Researcher: The target is a MarR-family DNA-binding transcriptional regulator from Streptosporangiales, or possibly one domain of it: MSLNPKIVGQAEDAHEAVLVRALATTGVTKQHWIALTLAATATDPAPTGEPAARLSQALRSADPAQVRQILDDLVTAGLLTTEHAVTPAGQELFARVRAETGQVVARAYAGIPADDLRTAARVLELVTSRLDREA

The starting binder is an antibody Fv, its heavy (HC) and light (LC) chains each numbered sequentially: VH: QVQLVQSGAEVKKPGASVKVSCKASGYNSLFIWINWVRQAPGQGLEWMGEISMLAGETYYDEKFQGRVTMTRDTSISTAYMELSRLRSDDTAVYYCARRLFLSYDGLDYWGQGTTVTVSS VL: DIQMTQSPSFLSASVGDRVTITCRASQSVGNDLAWYQQKPEKAPKRLIYKASTLQSGVPSRFSGSGSGTEFTLTISSLQPEDFATYYCQQLYSAVHTFGQGTKLEIK

Structure prediction before any mutation:
Amino acid sequence: MSLNPKIVGQAEDAHEAVLVRALATTGVTKQHWIALTLAATATDPAPTGEPAARLSQALRSADPAQVRQILDDLVTAGLLTTEHAVTPAGQELFARVRAETGQVVARAYAGIPADDLRTAARVLELVTSRLDREA
Amino acid sequence: QVQLVQSGAEVKKPGASVKVSCKASGYNSLFIWINWVRQAPGQGLEWMGEISMLAGETYYDEKFQGRVTMTRDTSISTAYMELSRLRSDDTAVYYCARRLFLSYDGLDYWGQGTTVTVSS
Amino acid sequence: DIQMTQSPSFLSASVGDRVTITCRASQSVGNDLAWYQQKPEKAPKRLIYKASTLQSGVPSRFSGSGSGTEFTLTISSLQPEDFATYYCQQLYSAVHTFGQGTKLEIK
Repeated sequence: MSLNPKIVGQAEDAHEAVLVRALATTGVTKQHWIALTLAATATDPAPTGEPAARLSQALRSADPAQVRQILDDLVTAGLLTTEHAVTPAGQELFARVRAETGQVVARAYAGIPADDLRTAARVLELVTSRLDREA
Repeated sequence: QVQLVQSGAEVKKPGASVKVSCKASGYNSLFIWINWVRQAPGQGLEWMGEISMLAGETYYDEKFQGRVTMTRDTSISTAYMELSRLRSDDTAVYYCARRLFLSYDGLDYWGQGTTVTVSS
Repeated sequence: DIQMTQSPSFLSASVGDRVTITCRASQSVGNDLAWYQQKPEKAPKRLIYKASTLQSGVPSRFSGSGSGTEFTLTISSLQPEDFATYYCQQLYSAVHTFGQGTKLEIK
């Protein structure tokens, strides 16, 4: 059996299901999670591009009202500042969801030979790069 | 499993204050809002406000603004509602109830209620 | 505050009847609406959320519909255990107001 688009898609769906289950217990939607993740993982306090533009790109959404609502929800909940930087509470939520999903994923990857994982990563990166050139 | 357990009944005189506690236990006692809802005898449900257990953010109905204070202590998973300058029409059962973080699905678990009687 | 008005305030019906309770909002609340059942001396219980999604464990004779400003709760075939007071609640604004309630009595 060879790597193919169906296998890739099923693997992605399985990973997403883990995240969705973790988020369901918090009431945080995937869209809110993406926005929180962008803020929590920013390496530069003044990144290029504004937070709304980064979020629109990450959601692949052209609806500015939706993007604004997601950011406003996170500010209202105390997870982002009004400048859309992550708060200590936002960092705590981010860290706990990451820890929970990471434990599930780690169990699923346990016992797979490291060389197999390295090869899979290289193959997937190569295929992604080639497909991006075709777009 | 998920439980909200409230402090016991209170009898107060007009002008006093009351502080009711709500301990959340079981699954997910941190990524939640604790809502406070009261019900006067023979009357409907009246939303008072909510507090984020994680962030401590509060939102109050304007009718209680200036008289209500909601606080929480995350180390013991407990929320508090304090109502000051009590009047006889504050006599009610006071409920705490849980809303999941960033969820607009309403209140999925409720405490047993705390009766507060304000008598002159 | 967004005002939530229920009608009727009181309803008397027989076992087996189809019962409809209406909730009207003073402004649009999208589908951010929940329905609750409260029996005497008990805390309320959520039946419906997001206007139309049935809470797990709630009998399928209960259903919700509507969006915006007009919402209905329907019990398709009334049972004796459905004798209770029913409340709607909007969760659209920062102040999550309840309707005044509808008391359902069995004839």

Where is the site?

Modeller: It spans helices and adjoining loops, around target Thr25 to His32, Asp73 to Leu79, and Ala89 to Arg96. All structures and binding outcomes here are computed, with no experiment behind them.

Researcher: HC Met53, in CDR-H2, has no stable contact with the target. Could swapping Met53 to Phe give a tighter hold?

Modeller: No, the predicted hold is far looser. No reliable pose emerges, and contacts don't explain the drop. The rigid ring may disturb the loop's shape.

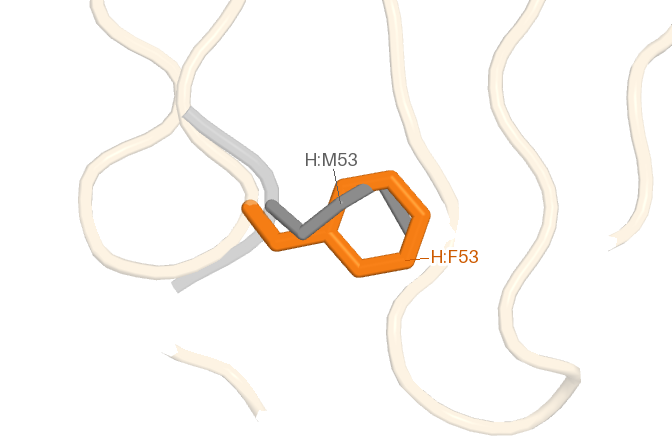
HC Met53 to Phe, overlaid on the earlier pose, with the old side chain gray and the new orange; target residues, otherwise blue, are too distant to appear. Here and below, any dashes link polar atoms that lie close in one sampled model; the text follows the consensus of the predictions, so the two can differ.

Researcher: HC Phe101, in CDR-H3, lies against target Leu79 and Leu93 and forms backbone-to-backbone hydrogen bonds with Thr26 and Val28. Does Phe101 to Trp make a stronger binder?

Modeller: No, it is predicted to be much weaker, and cannot be placed with confidence. Tryptophan is probably too bulky for this hydrophobic spot.

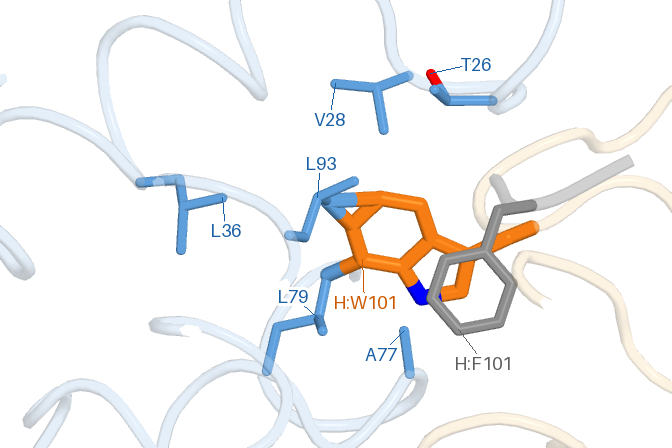
HC Phe101 to Trp, with target Thr26, Val28, Leu79 and Leu93.

Researcher: Next door, HC Leu100 rests on target Thr25. Is Leu100 to Gly worse at binding than the incumbent, our best design so far?

Modeller: Yes, it is computed to be worse, with an uncertain pose. Glycine removes the packing side chain and may loosen CDR-H3.

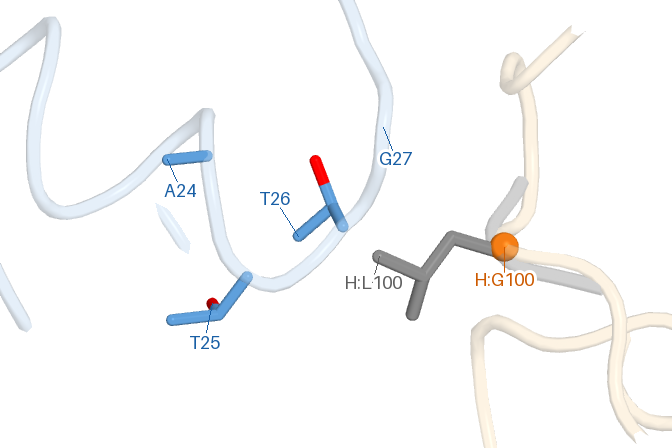
HC Leu100 to Gly, overlaid on the earlier pose, with target Ala24 through Gly27.

Researcher: HC Tyr104, also in CDR-H3, only grazes target Asp73. Does Tyr104 to Phe lose affinity?

Modeller: Yes, predicted affinity falls sharply, and no dependable pose remains. Only the hydroxyl is removed, suggesting that a polar group near that acid matters more than the faint contact implies.

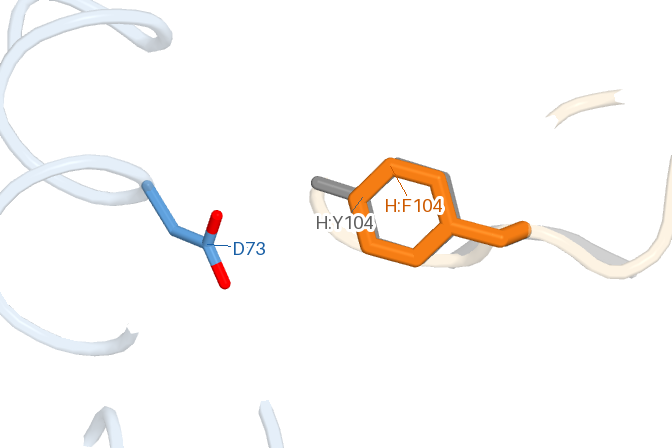
HC Tyr104 to Phe, with target Asp73.

Researcher: HC Tyr59, in CDR-H2, leans on target Thr76 and hydrogen-bonds to its backbone. After Tyr59 to Asp, does the binder attach better?

Modeller: No, it is expected to attach far less well, and its placement is unresolved. Aspartate is short and charged, so it probably supplies neither the packing nor the bond.

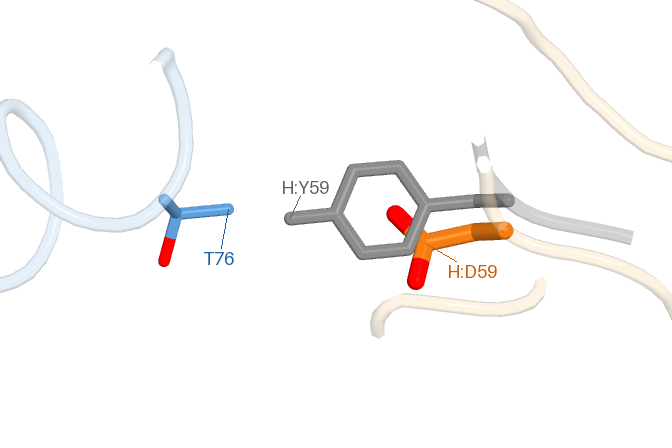
HC Tyr59 to Asp, with target Thr76.

Researcher: At that same contact with target Thr76, does HC Tyr59 to Gln bind more tightly than the incumbent?

Modeller: No, modelled binding is far weaker, again without a trustworthy pose. Glutamine can donate hydrogen bonds, so tyrosine's reach and flat ring seem to matter too.

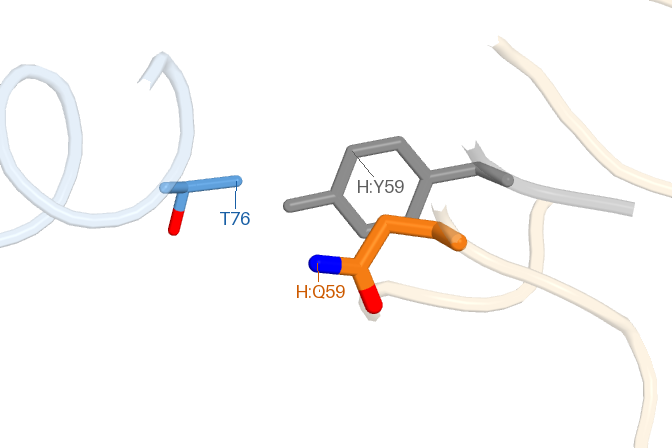
HC Tyr59 to Gln, with target Thr76.

Researcher: LC Ala94, in CDR-L3, makes no consistent target contact. Could Ala94 to Lys tighten the hold?

Modeller: Yes, the predicted hold is tighter, and this becomes the incumbent. The lysine brushes target Thr76, while HC Leu102 gains packing against target Leu74. Longer reach may help, though so light a touch is a thin explanation.

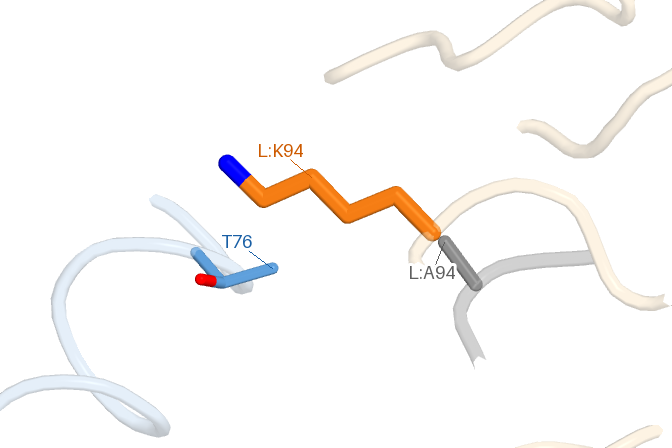
LC Ala94 to Lys, with target Thr76.

Researcher: HC Glu57, in CDR-H2, sits against target Gly78. Does adding Glu57 to Val make a stronger binder?

Modeller: Yes, stronger by prediction, so the incumbent now carries both swaps. Valine lightly touches target Thr76, Ala77 and Gly78, while HC Leu102 loses its contact with target Leu74. A compact, neutral side chain may suit this uncharged stretch better than an acid.

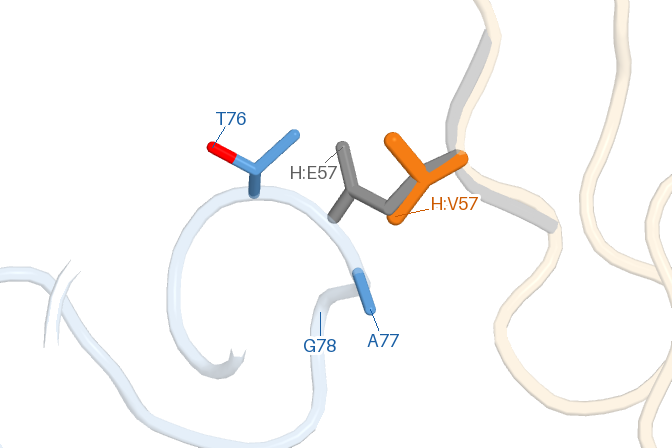
HC Glu57 to Val, with target Thr76, Ala77 and Gly78.

Researcher: In the same loop, HC Leu54 now nestles against target Ala89, Glu92 and Leu93. Is Leu54 to Ser worse than the incumbent?

Modeller: Yes, computed binding is worse. Serine only skims target Leu79 and Ala89, and is probably too small and polar to cover that helix face.

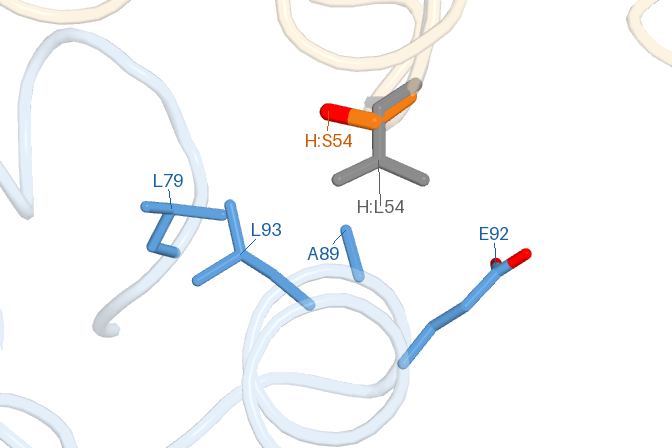
HC Leu54 to Ser, with target Leu79, Ala89, Glu92 and Leu93.

Researcher: In the incumbent, HC Tyr104 hydrogen-bonds to target Asp73. Does Tyr104 to Arg lose affinity?

Modeller: No, predicted affinity is preserved, and the incumbent keeps tyrosine. Arginine forms a salt bridge with Asp73. HC Leu102 gains packing with target Leu79, as does LC Lys94 with target Thr76, while HC Ala55 loses target Gly78. Given the phenylalanine trial, this position seems to need a hydrogen-bond donor.

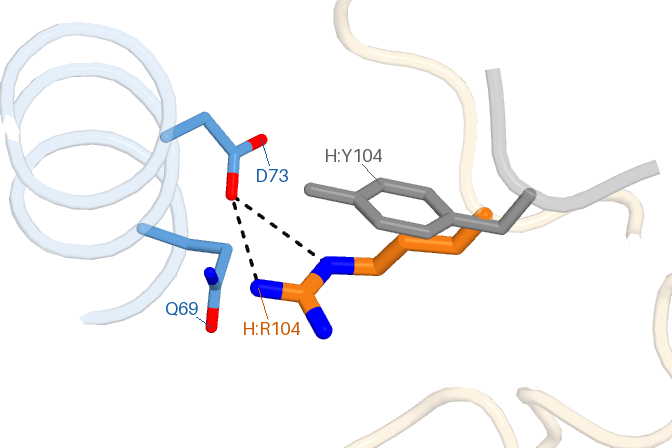
HC Tyr104 to Arg, with target Gln69 and Asp73.

Researcher: HC Phe101 now contacts target Ala77, Leu79 and Leu93, keeping its backbone bond to Thr26. After Phe101 to Leu, does the binder attach better?

Modeller: Yes, it is modelled to attach better, and the swap is carried forward. Leucine keeps Ala77 and Leu79 but gives up Leu93 and the backbone bond, while HC Leu102 regains target Leu74. A smaller hydrophobic residue may let the loop settle, consistent with tryptophan's poor showing.

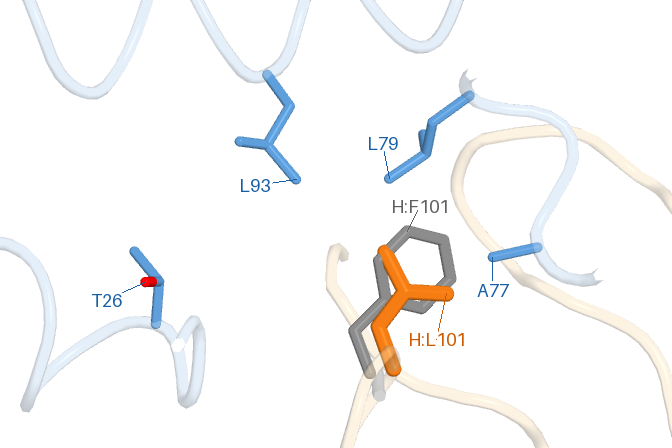
HC Phe101 to Leu, with target Thr26, Ala77, Leu79 and Leu93.

Researcher: Its CDR-H3 neighbour, HC Leu102, fits among target Val28, His32, Asp73 and Leu74. Does Leu102 to Ser bind more tightly?

Modeller: No, predicted binding is far weaker, with no convincing pose. Serine likely leaves the space between those residues underfilled.

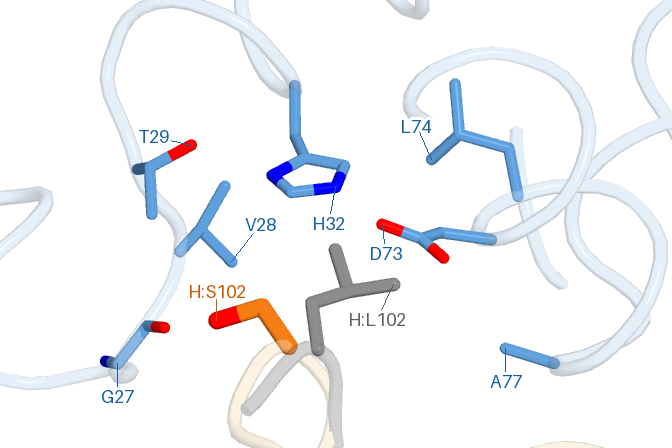
HC Leu102 to Ser, overlaid on the earlier pose, with target Val28, His32, Asp73 and Leu74.

Researcher: Could HC Leu102 to Gly, amid those same target residues, give a tighter hold?

Modeller: No, the computed hold is much looser, and the pose is again uncertain. Both trials suggest that leucine's nonpolar bulk anchors the loop.

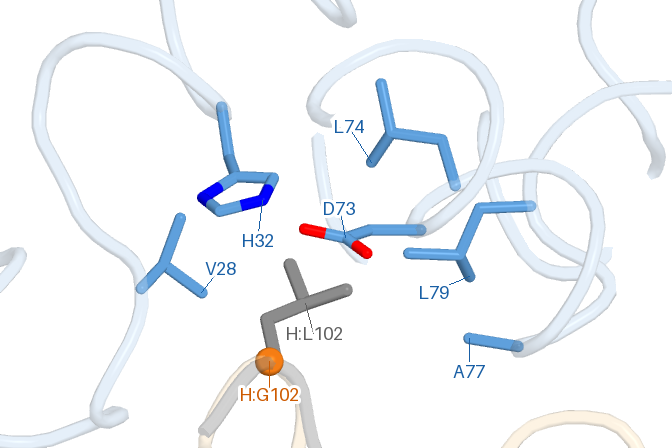
HC Leu102 to Gly, overlaid on the earlier pose, with target Val28, His32, Asp73 and Leu74.

Researcher: HC Phe31, in CDR-H1, presses on target Thr26, Leu93 and Arg96. Is the Phe31 to Met variant a stronger binder?

Modeller: No, it is predicted to bind about as well, so the incumbent stands. Methionine keeps the same partners, suggesting that hydrophobic bulk suffices without a ring. HC Asn28 gains a hydrogen bond to target Thr25, and HC Leu100 packs there too. HC Leu101 trades target Ala77 for a backbone bond with Thr26, and HC Leu30 loses target Arg96.

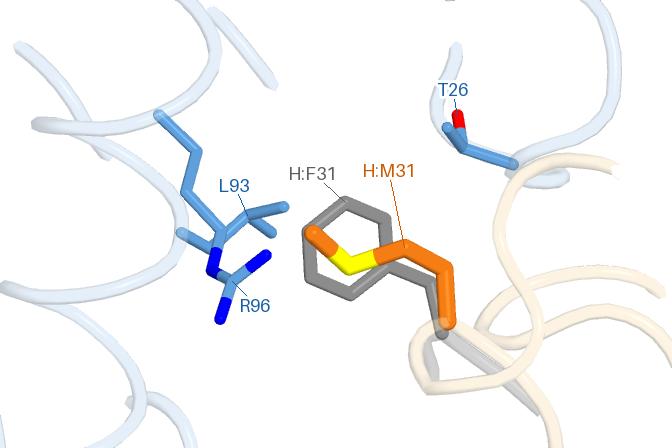
HC Phe31 to Met, with target Thr26, Leu93 and Arg96.

Researcher: Which design ranks highest overall?

Modeller: The one combining LC Ala94 to Lys, HC Glu57 to Val and HC Phe101 to Leu. Its predicted binding is far better than the start's, with moderate confidence in the interface: VH: QVQLVQSGAEVKKPGASVKVSCKASGYNSLFIWINWVRQAPGQGLEWMGEISMLAGVTYYDEKFQGRVTMTRDTSISTAYMELSRLRSDDTAVYYCARRLLLSYDGLDYWGQGTTVTVSS VL: DIQMTQSPSFLSASVGDRVTITCRASQSVGNDLAWYQQKPEKAPKRLIYKASTLQSGVPSRFSGSGSGTEFTLTISSLQPEDFATYYCQQLYSKVHTFGQGTKLEIK

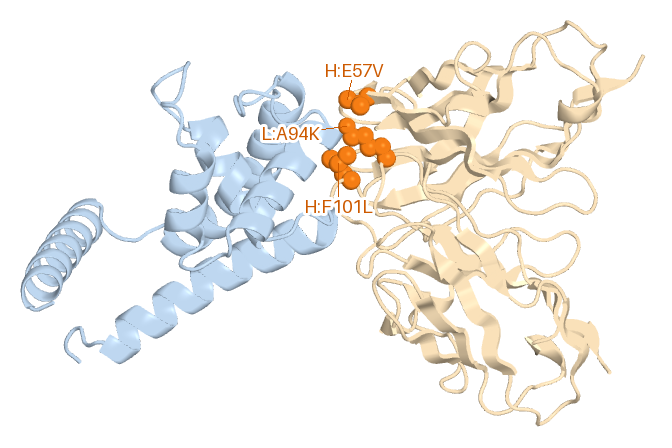
The final complex, target pale blue and binder pale orange, with side chains that differ from the start as orange spheres.

Researcher: What does this target want from a binder?

Modeller: The predictions favor a largely hydrophobic heavy-chain surface: HC Leu102 among target Val28, His32 and Leu74, HC Leu101 against target Ala77 and Leu79, and HC Leu54 and either Phe31 or Met31 around target Leu93. They also favor HC Tyr59 bonding to the backbone of target Thr76, and a donor, tyrosine or arginine, at HC 104 facing target Asp73. At the rim, they prefer HC Val57 and LC Lys94.

They disfavor phenylalanine at HC 53 or 104, tryptophan at HC 101, aspartate or glutamine at HC 59, serine at HC 54 or 102, and glycine at HC 100 or 102.